The target is BTB domain containing 19, from Gnathostomata: QAAVTYGQADLQQHCLAFIESCTAVRTRGFHELSDTVLARVLRSDRLAVDELDLVQAVREWAHVSSAVLGRPVPEVAALPVRELRLPLLAPSELATLESHNQRDLLIPVESIAAAWRSHALRRGSGVPPQLCRPRRGTRPRDHHRHLDPHAK

The starting design was a 63-residue minibinder: PSAFEIALRILQEPTAEAKVRKLSALFRSLQRRRERAESGEELREVEEAAMEVSVQLLIWLFN

Here is the predicted structure of the unmutated complex.
Amino acid sequence: QAAVTYGQADLQQHCLAFIESCTAVRTRGFHELSDTVLARVLRSDRLAVDELDLVQAVREWAHVSSAVLGRPVPEVAALPVRELRLPLLAPSELATLESHNQRDLLIPVESIAAAWRSHALRRGSGVPPQLCRPRRGTRPRDHHRHLDPHAK
Amino acid sequence: PSAFEIALRILQEPTAEAKVRKLSALFRSLQRRRERAESGEELREVEEAAMEVSVQLLIWLFN
């Protein structure tokens, strides 16, 4: 019993570490994640996927989940979208996201507004600090040097 | 059979101990294939398979 419990925890850690290192986030298997597990994965700084691609992966996940559960996209996506690090997107990318968001309301208006404030003030003010931290897969954008005053 | 189909069969094992043992072995096998991949397509194929297995494992582990 204790050996089985230890093996399950070890297996869980290896699975999460693999997902963190993997770029295949737009597969059918990925769409099977629950909202809570997806949110936990999205908290990781070690994900090897750029934030723009994560937004698209979460959008696809949300539309699949919405169709399966018969619930609106904003409801099924509420937990995972809180973990998307919108301040990492370039202003042009955020503008495109905002335009697409009018169709499915994937991301709360408040989260988009906070990201725009971060760009306008050239700092991470008004958002949790982890939403301003790059991930392993985050492609550099010029404004990133203004988001974390403690980083180089 | 695909790694996904193998994982689904393993999830039918009667005990958690058997599931953990066999899924751990499957996952290690996929990681070795990932490390040995010689082309971008081979790497992508292995990573897609490993993602599908990992997601099924997480679904089981969290439920």

The site was a mostly helical surface near the N-terminus of the target sequence. The binder's second helix ran along target V4, G7, Q8, H14 and F18. Its third helix covered a hydrophobic stretch formed by target L11, C15, L16, I19 and V37, and reached a more polar edge around target T27, G29 and E32. All the structures and outcomes here were computed, and none was measured in an experiment.

The first step was F62Y, a replacement expected to leave binding about the same. Near the end of the third helix, binder F62 lay against target Q12 and V37. Tyrosine kept that packing and added hydrogen bonds to target Q12 and R40. Such bonds compete with water, which may be why they brought no clear gain. The starting design was kept.

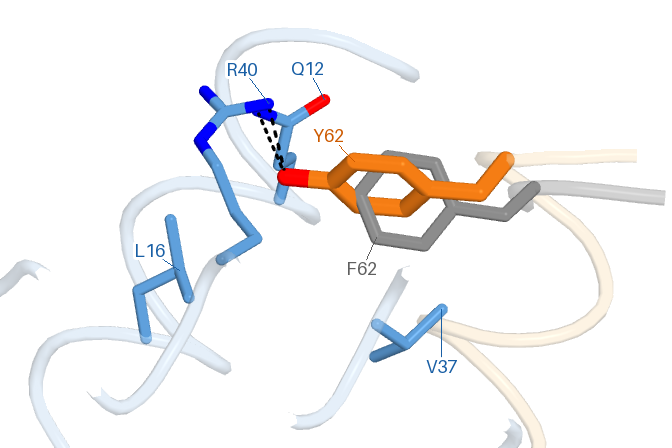
F62Y beside target Q12, L16, V37 and R40, with the old side chain in gray, the new one in orange and the target's residues in blue. Dashes in these pictures mark polar contacts in a single prediction; only those that persist from model to model count as bonds in the text.

Next, L61F was compared with the starting design and was predicted to be worse. Binder L61, in the third helix, had nestled among target Q8, L11 and Q12. With phenylalanine the complex could not be modelled reliably, so there were no new contacts to interpret. A rigid ring may be too bulky for that spot, and leucine stayed.

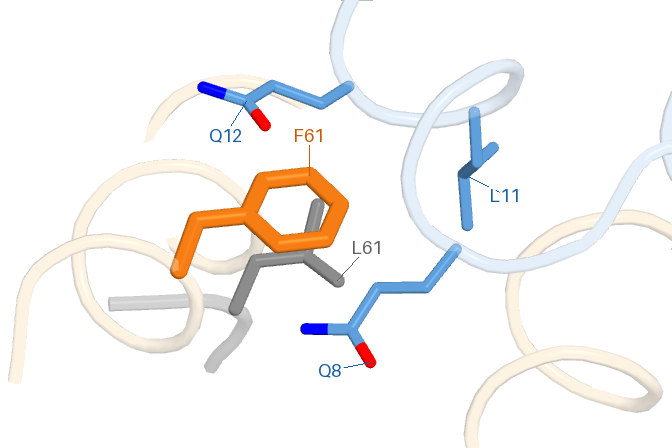
L61F with target Q8, L11 and Q12.

Relative to the starting design, A18E gave an equivalent binder in the prediction. Position 18 lay in the binder's second helix, and neither alanine nor glutamate made a lasting contact with the target. The added charge presumably faced solvent, and it was not carried forward.

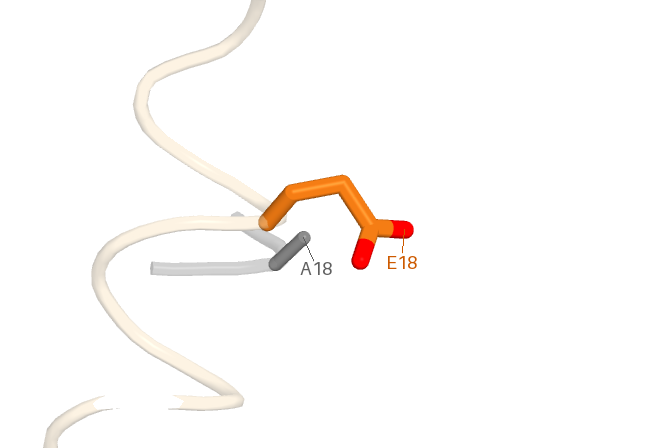
A18E, with no target residue near enough to be drawn.

Against the target, the F4K variant was predicted to perform better than the starting design. Binder F4, in the first helix, had found no stable partner on the target, whereas lysine formed a salt bridge with target E32. Binder I59 lost its packing against that same glutamate. A long, positively charged side chain appeared to suit this acidic point on the edge of the site, and F4K became the best design so far.

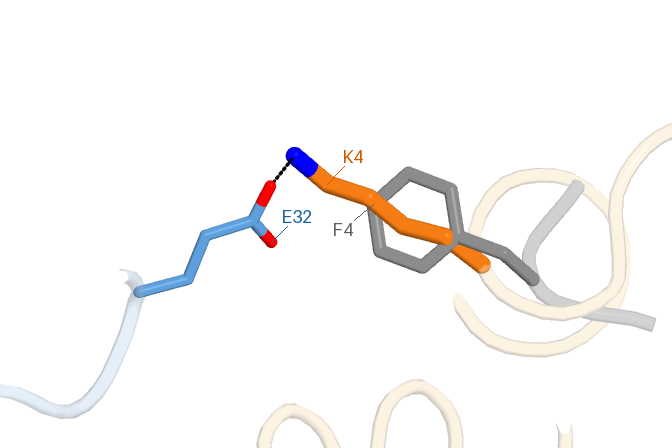
F4K and target E32, with the old binder laid onto the new pose.

With E17R+F62L, predicted binding went up. In the binder's second helix, arginine rested on target V4 just as glutamate had. At binder position 62, phenylalanine had been packed against target Q12, V37 and R40, and leucine only grazed them. Elsewhere, binder E48 gained hydrogen bonds to target T27 and the backbone of G29, which suggested a small adjustment in how the binder sat. Neither replacement was tried alone, so the credit could not be divided. Both were carried forward.

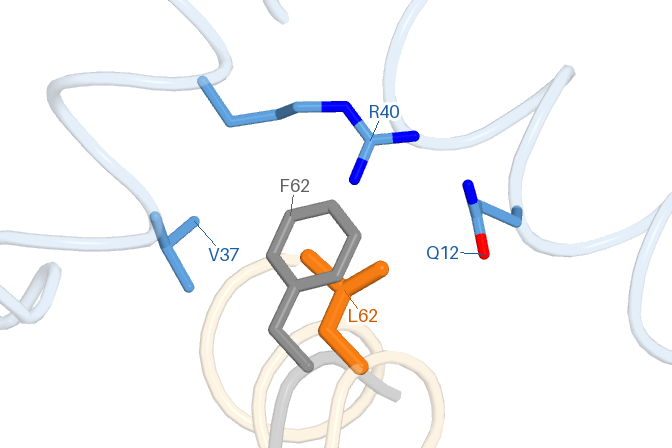
F62L with target Q12, V37 and R40.

Adding F27S+L61Q to the binder was expected to make binding far weaker. Binder F27, in the second helix, had covered target H14, C15 and F18, while binder L61 sat against target Q8, L11 and Q12. The variant had no dependable placement on the target. Putting polar side chains at both positions probably removed much of the hydrophobic surface that seated the helices, although either replacement could have done most of the harm. The pair was dropped.

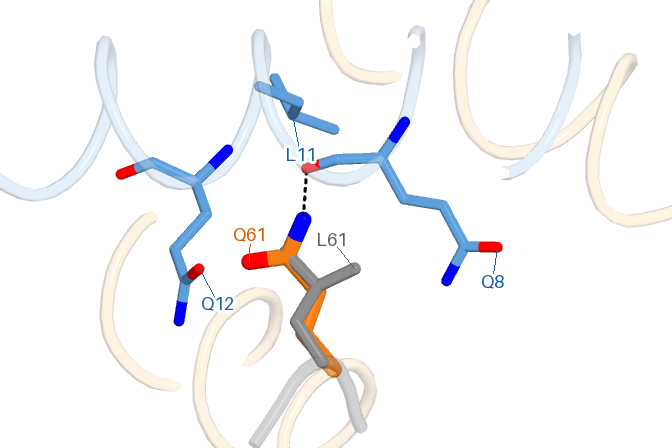
L61Q with target Q8, L11 and Q12.

The next step, L58V, came out far worse than the best design so far in the calculation. From the third helix, binder L58 had reached target C15, L16 and V37. Valine still met C15 and V37 but fell short of L16. Contacts also shifted farther away: binder R17 left target V4 and binder E48 lost its hydrogen bond to target T27, while binder E47 gained one to target T23. Leucine's length seemed necessary to fill this hydrophobic patch, and it was retained.

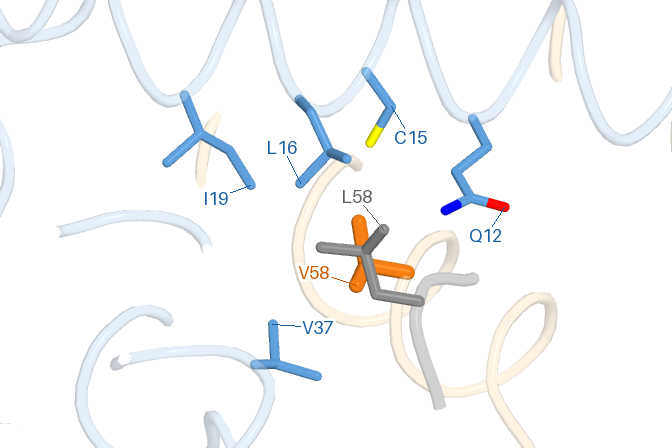
L58V among target Q12, C15, L16, I19 and V37.

Relative to the best design so far, E48D made for a poorer predicted binder. Binder E48, in the third helix, had hydrogen-bonded to target T27 and the backbone of G29 while leaning on R28. Aspartate carries the same charge on a side chain one methylene shorter, and it hardly reached T27. Charge alone was apparently not enough here, so glutamate stayed.

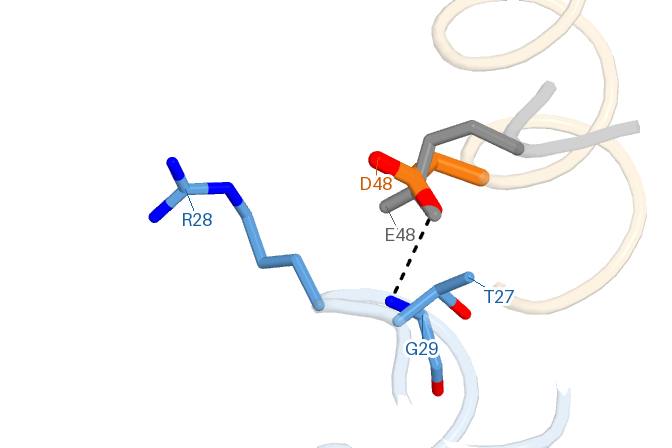
E48D with target T27, R28 and G29.

The A50M variant performed better against the target than the best design so far, as modelled. Binder A50, in the third helix, already touched target F18, and methionine kept the same partner, while binder S54 lost its contact with target I19. A longer, flexible side chain can cover much more of an aromatic ring than a methyl group can, which was the likely source of the gain. A50M was carried forward.

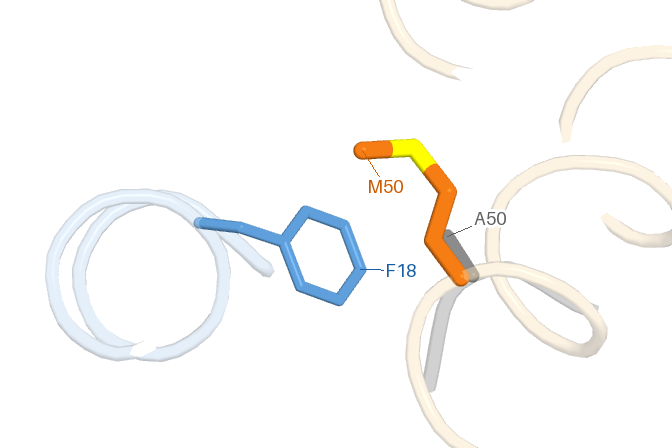
A50M with target F18.

With E48W, computed binding went down sharply. Tryptophan still lay against target T27, but the glutamate's hydrogen bonds to T27 and the backbone of G29 were gone. Binder S54 regained target I19 without rescuing the design. Taken with E48D, this suggested that the position needed a hydrogen-bond acceptor at glutamate's reach, something a large ring could not supply. The replacement was discarded.

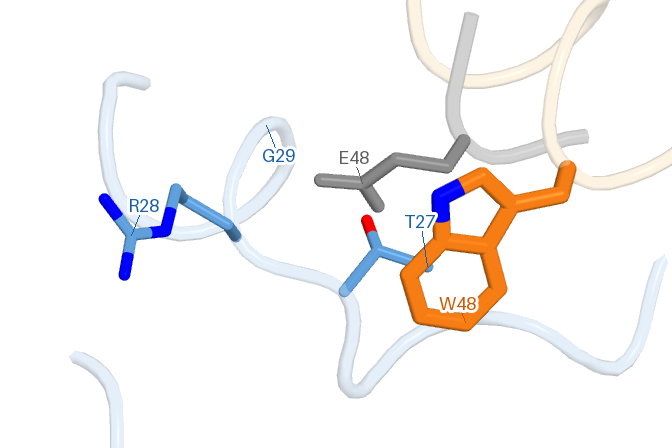
E48W with target T27, R28 and G29.

Putting V55K into the binder was predicted to weaken binding greatly. Binder V55, in the third helix, had packed against target E32 and L33. Lysine kept the L33 contact and formed a salt bridge with E32, but binder K4 lost its own bridge to that residue. Farther off, binder F27 came away from target F18 and binder R34 lost its hydrogen bond to target S21. The lysine seemed to trade one ion pair for another while unsettling the rest of the interface, and it was not kept.

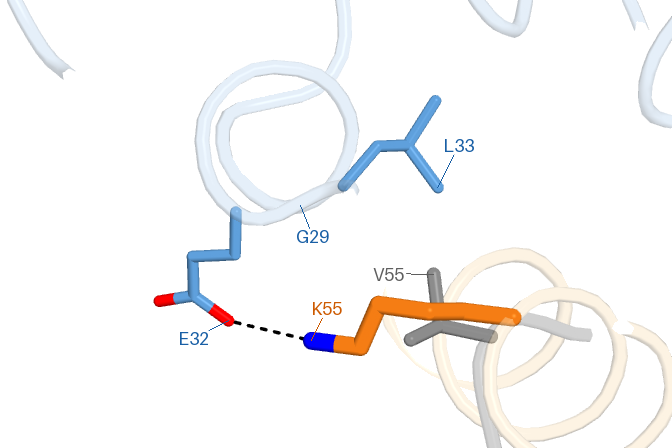
V55K with target G29, E32 and L33.

Set against the best design so far, E52V was computed to be far worse. Binder E52, also in the third helix, had only brushed target R28 and G29, and valine made no persistent contact. Those local contacts did not explain so large an effect. Elsewhere, the bridge from binder K4 to target E32 disappeared and binder R17 and V20 lost target V4 and G7, respectively, although binder S54 and L58 gained some packing. Valine's lower helix propensity, or the loss of a negative charge near target R28, may have shifted the binder. Glutamate was retained.

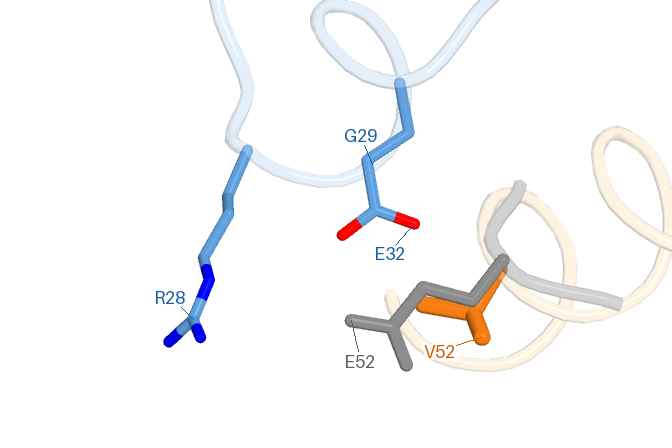
E52V with target R28, G29 and E32.

Compared with the best design so far, I59N gave a better predicted binder. Binder I59, in the third helix, had no consistent contact with the target by this stage. Asparagine hydrogen-bonded to the backbone of target E32 and S34 and to the S34 side chain. Binder K4, S54 and L58 also gained packing on target E32, I19 and Q12, respectively, while binder L61 lost target L11. A small amide plausibly suited the backbone groups left available where the target's helix gave way to a loop. I59N was carried forward.

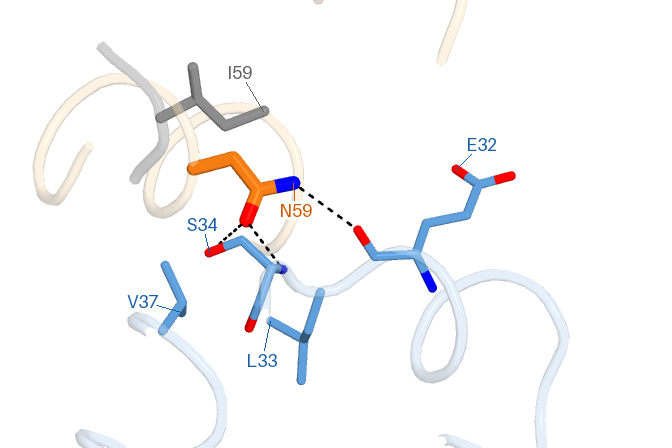
I59N with target E32, L33, S34 and V37.

Against the target, the L57A variant was predicted to outperform the best design so far. Binder L57, in the third helix, had pressed on target L11 and C15, and alanine scarcely reached either. However, binder L23 and L61 now closed onto L11, and binder N63 gained a hydrogen bond to target T36. The leucine may have been propping the surfaces apart, so that trimming it let other side chains settle. L57A was kept.

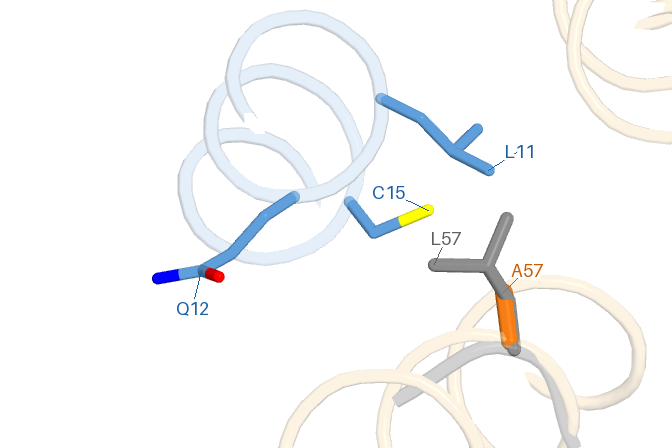
L57A with target L11, Q12 and C15.

With V55I, modelled binding fell steeply. Isoleucine kept valine's contacts with target E32 and L33 and added one with G29. Nearby, though, binder M51 left target C22 and F30 and touched T27, binder E52 came close to the like charge of target E32, and binder N63 lost its bond to target T36. As with lysine, a larger side chain seemed to disturb contacts well beyond its own, here with only one extra carbon. Valine stayed.

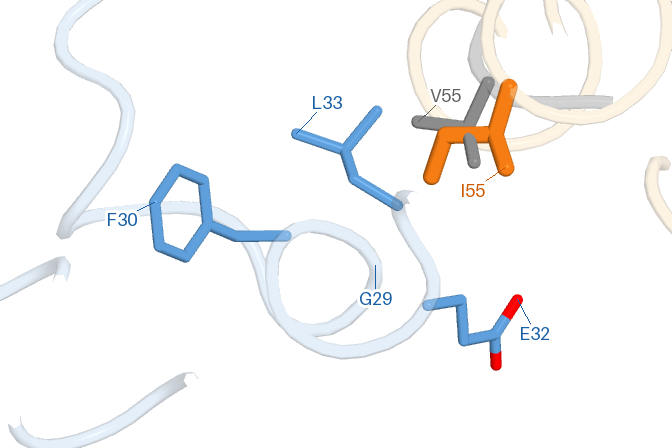
V55I with target G29, F30, E32 and L33.

Adding V20I was expected to make little difference to binding. In the binder's second helix, valine and isoleucine both lay against target G7 and Q8, and the only other change was added packing of binder N59 on target S34. There appeared to be room for the extra carbon but little for it to gain, so the replacement was not adopted.

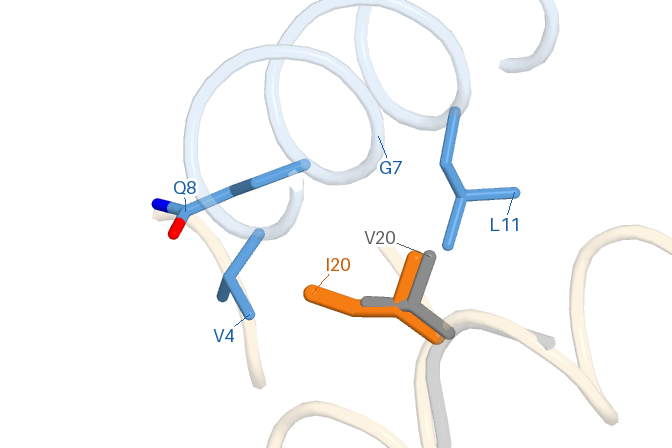
V20I with target V4, G7, Q8 and L11.

The best design overall carried F4K+E17R+A50M+L57A+I59N+F62L. It was predicted to bind far better than the starting design, and its interface was modelled with confidence.

Its sequence was: PSAKEIALRILQEPTARAKVRKLSALFRSLQRRRERAESGEELREVEEAMMEVSVQALNWLLN

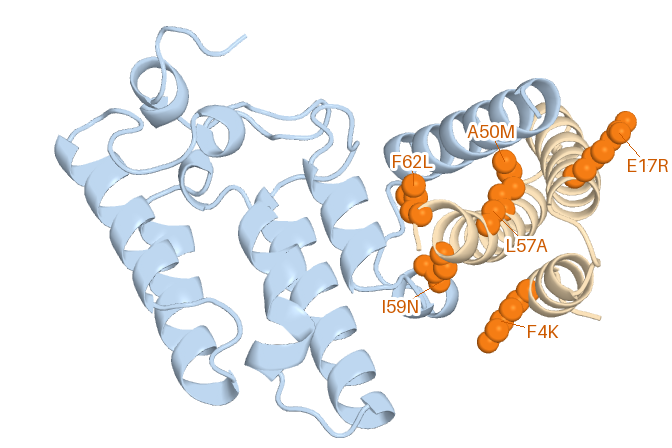
The whole final complex, with the target in pale blue, the binder in pale orange and the side chains that differ from the start as orange spheres.

For this target, the predictions favored a closely fitted hydrophobic core. That meant leucine at binder position 58, long enough to reach target L16, leucine at 61 against target Q8, L11 and Q12, and methionine at 50 over target F18. Binder F27 and M51 also lay in this core, although F27 was changed only in a pair and M51 was never varied. More bulk was not a general advantage, since alanine did better than leucine at binder position 57, and valine did far better than isoleucine or lysine at 55.

Around the core, the predictions favored polar side chains of the proper reach: binder K4 to pair with target E32, binder N59 to meet the backbone of target E32 and S34, and glutamates at binder positions 48 and 52, near target T27 to G29. Both glutamates mattered when replaced, even though neither was a steady contact in the final model. Binder positions 18, 20 and 62 tolerated the replacements tried, and R17 was favored only as part of a pair with L62. The changes to avoid in the binder were shortening L58, enlarging V55, putting phenylalanine at 61, giving up either glutamate, and making positions 27 and 61 polar together.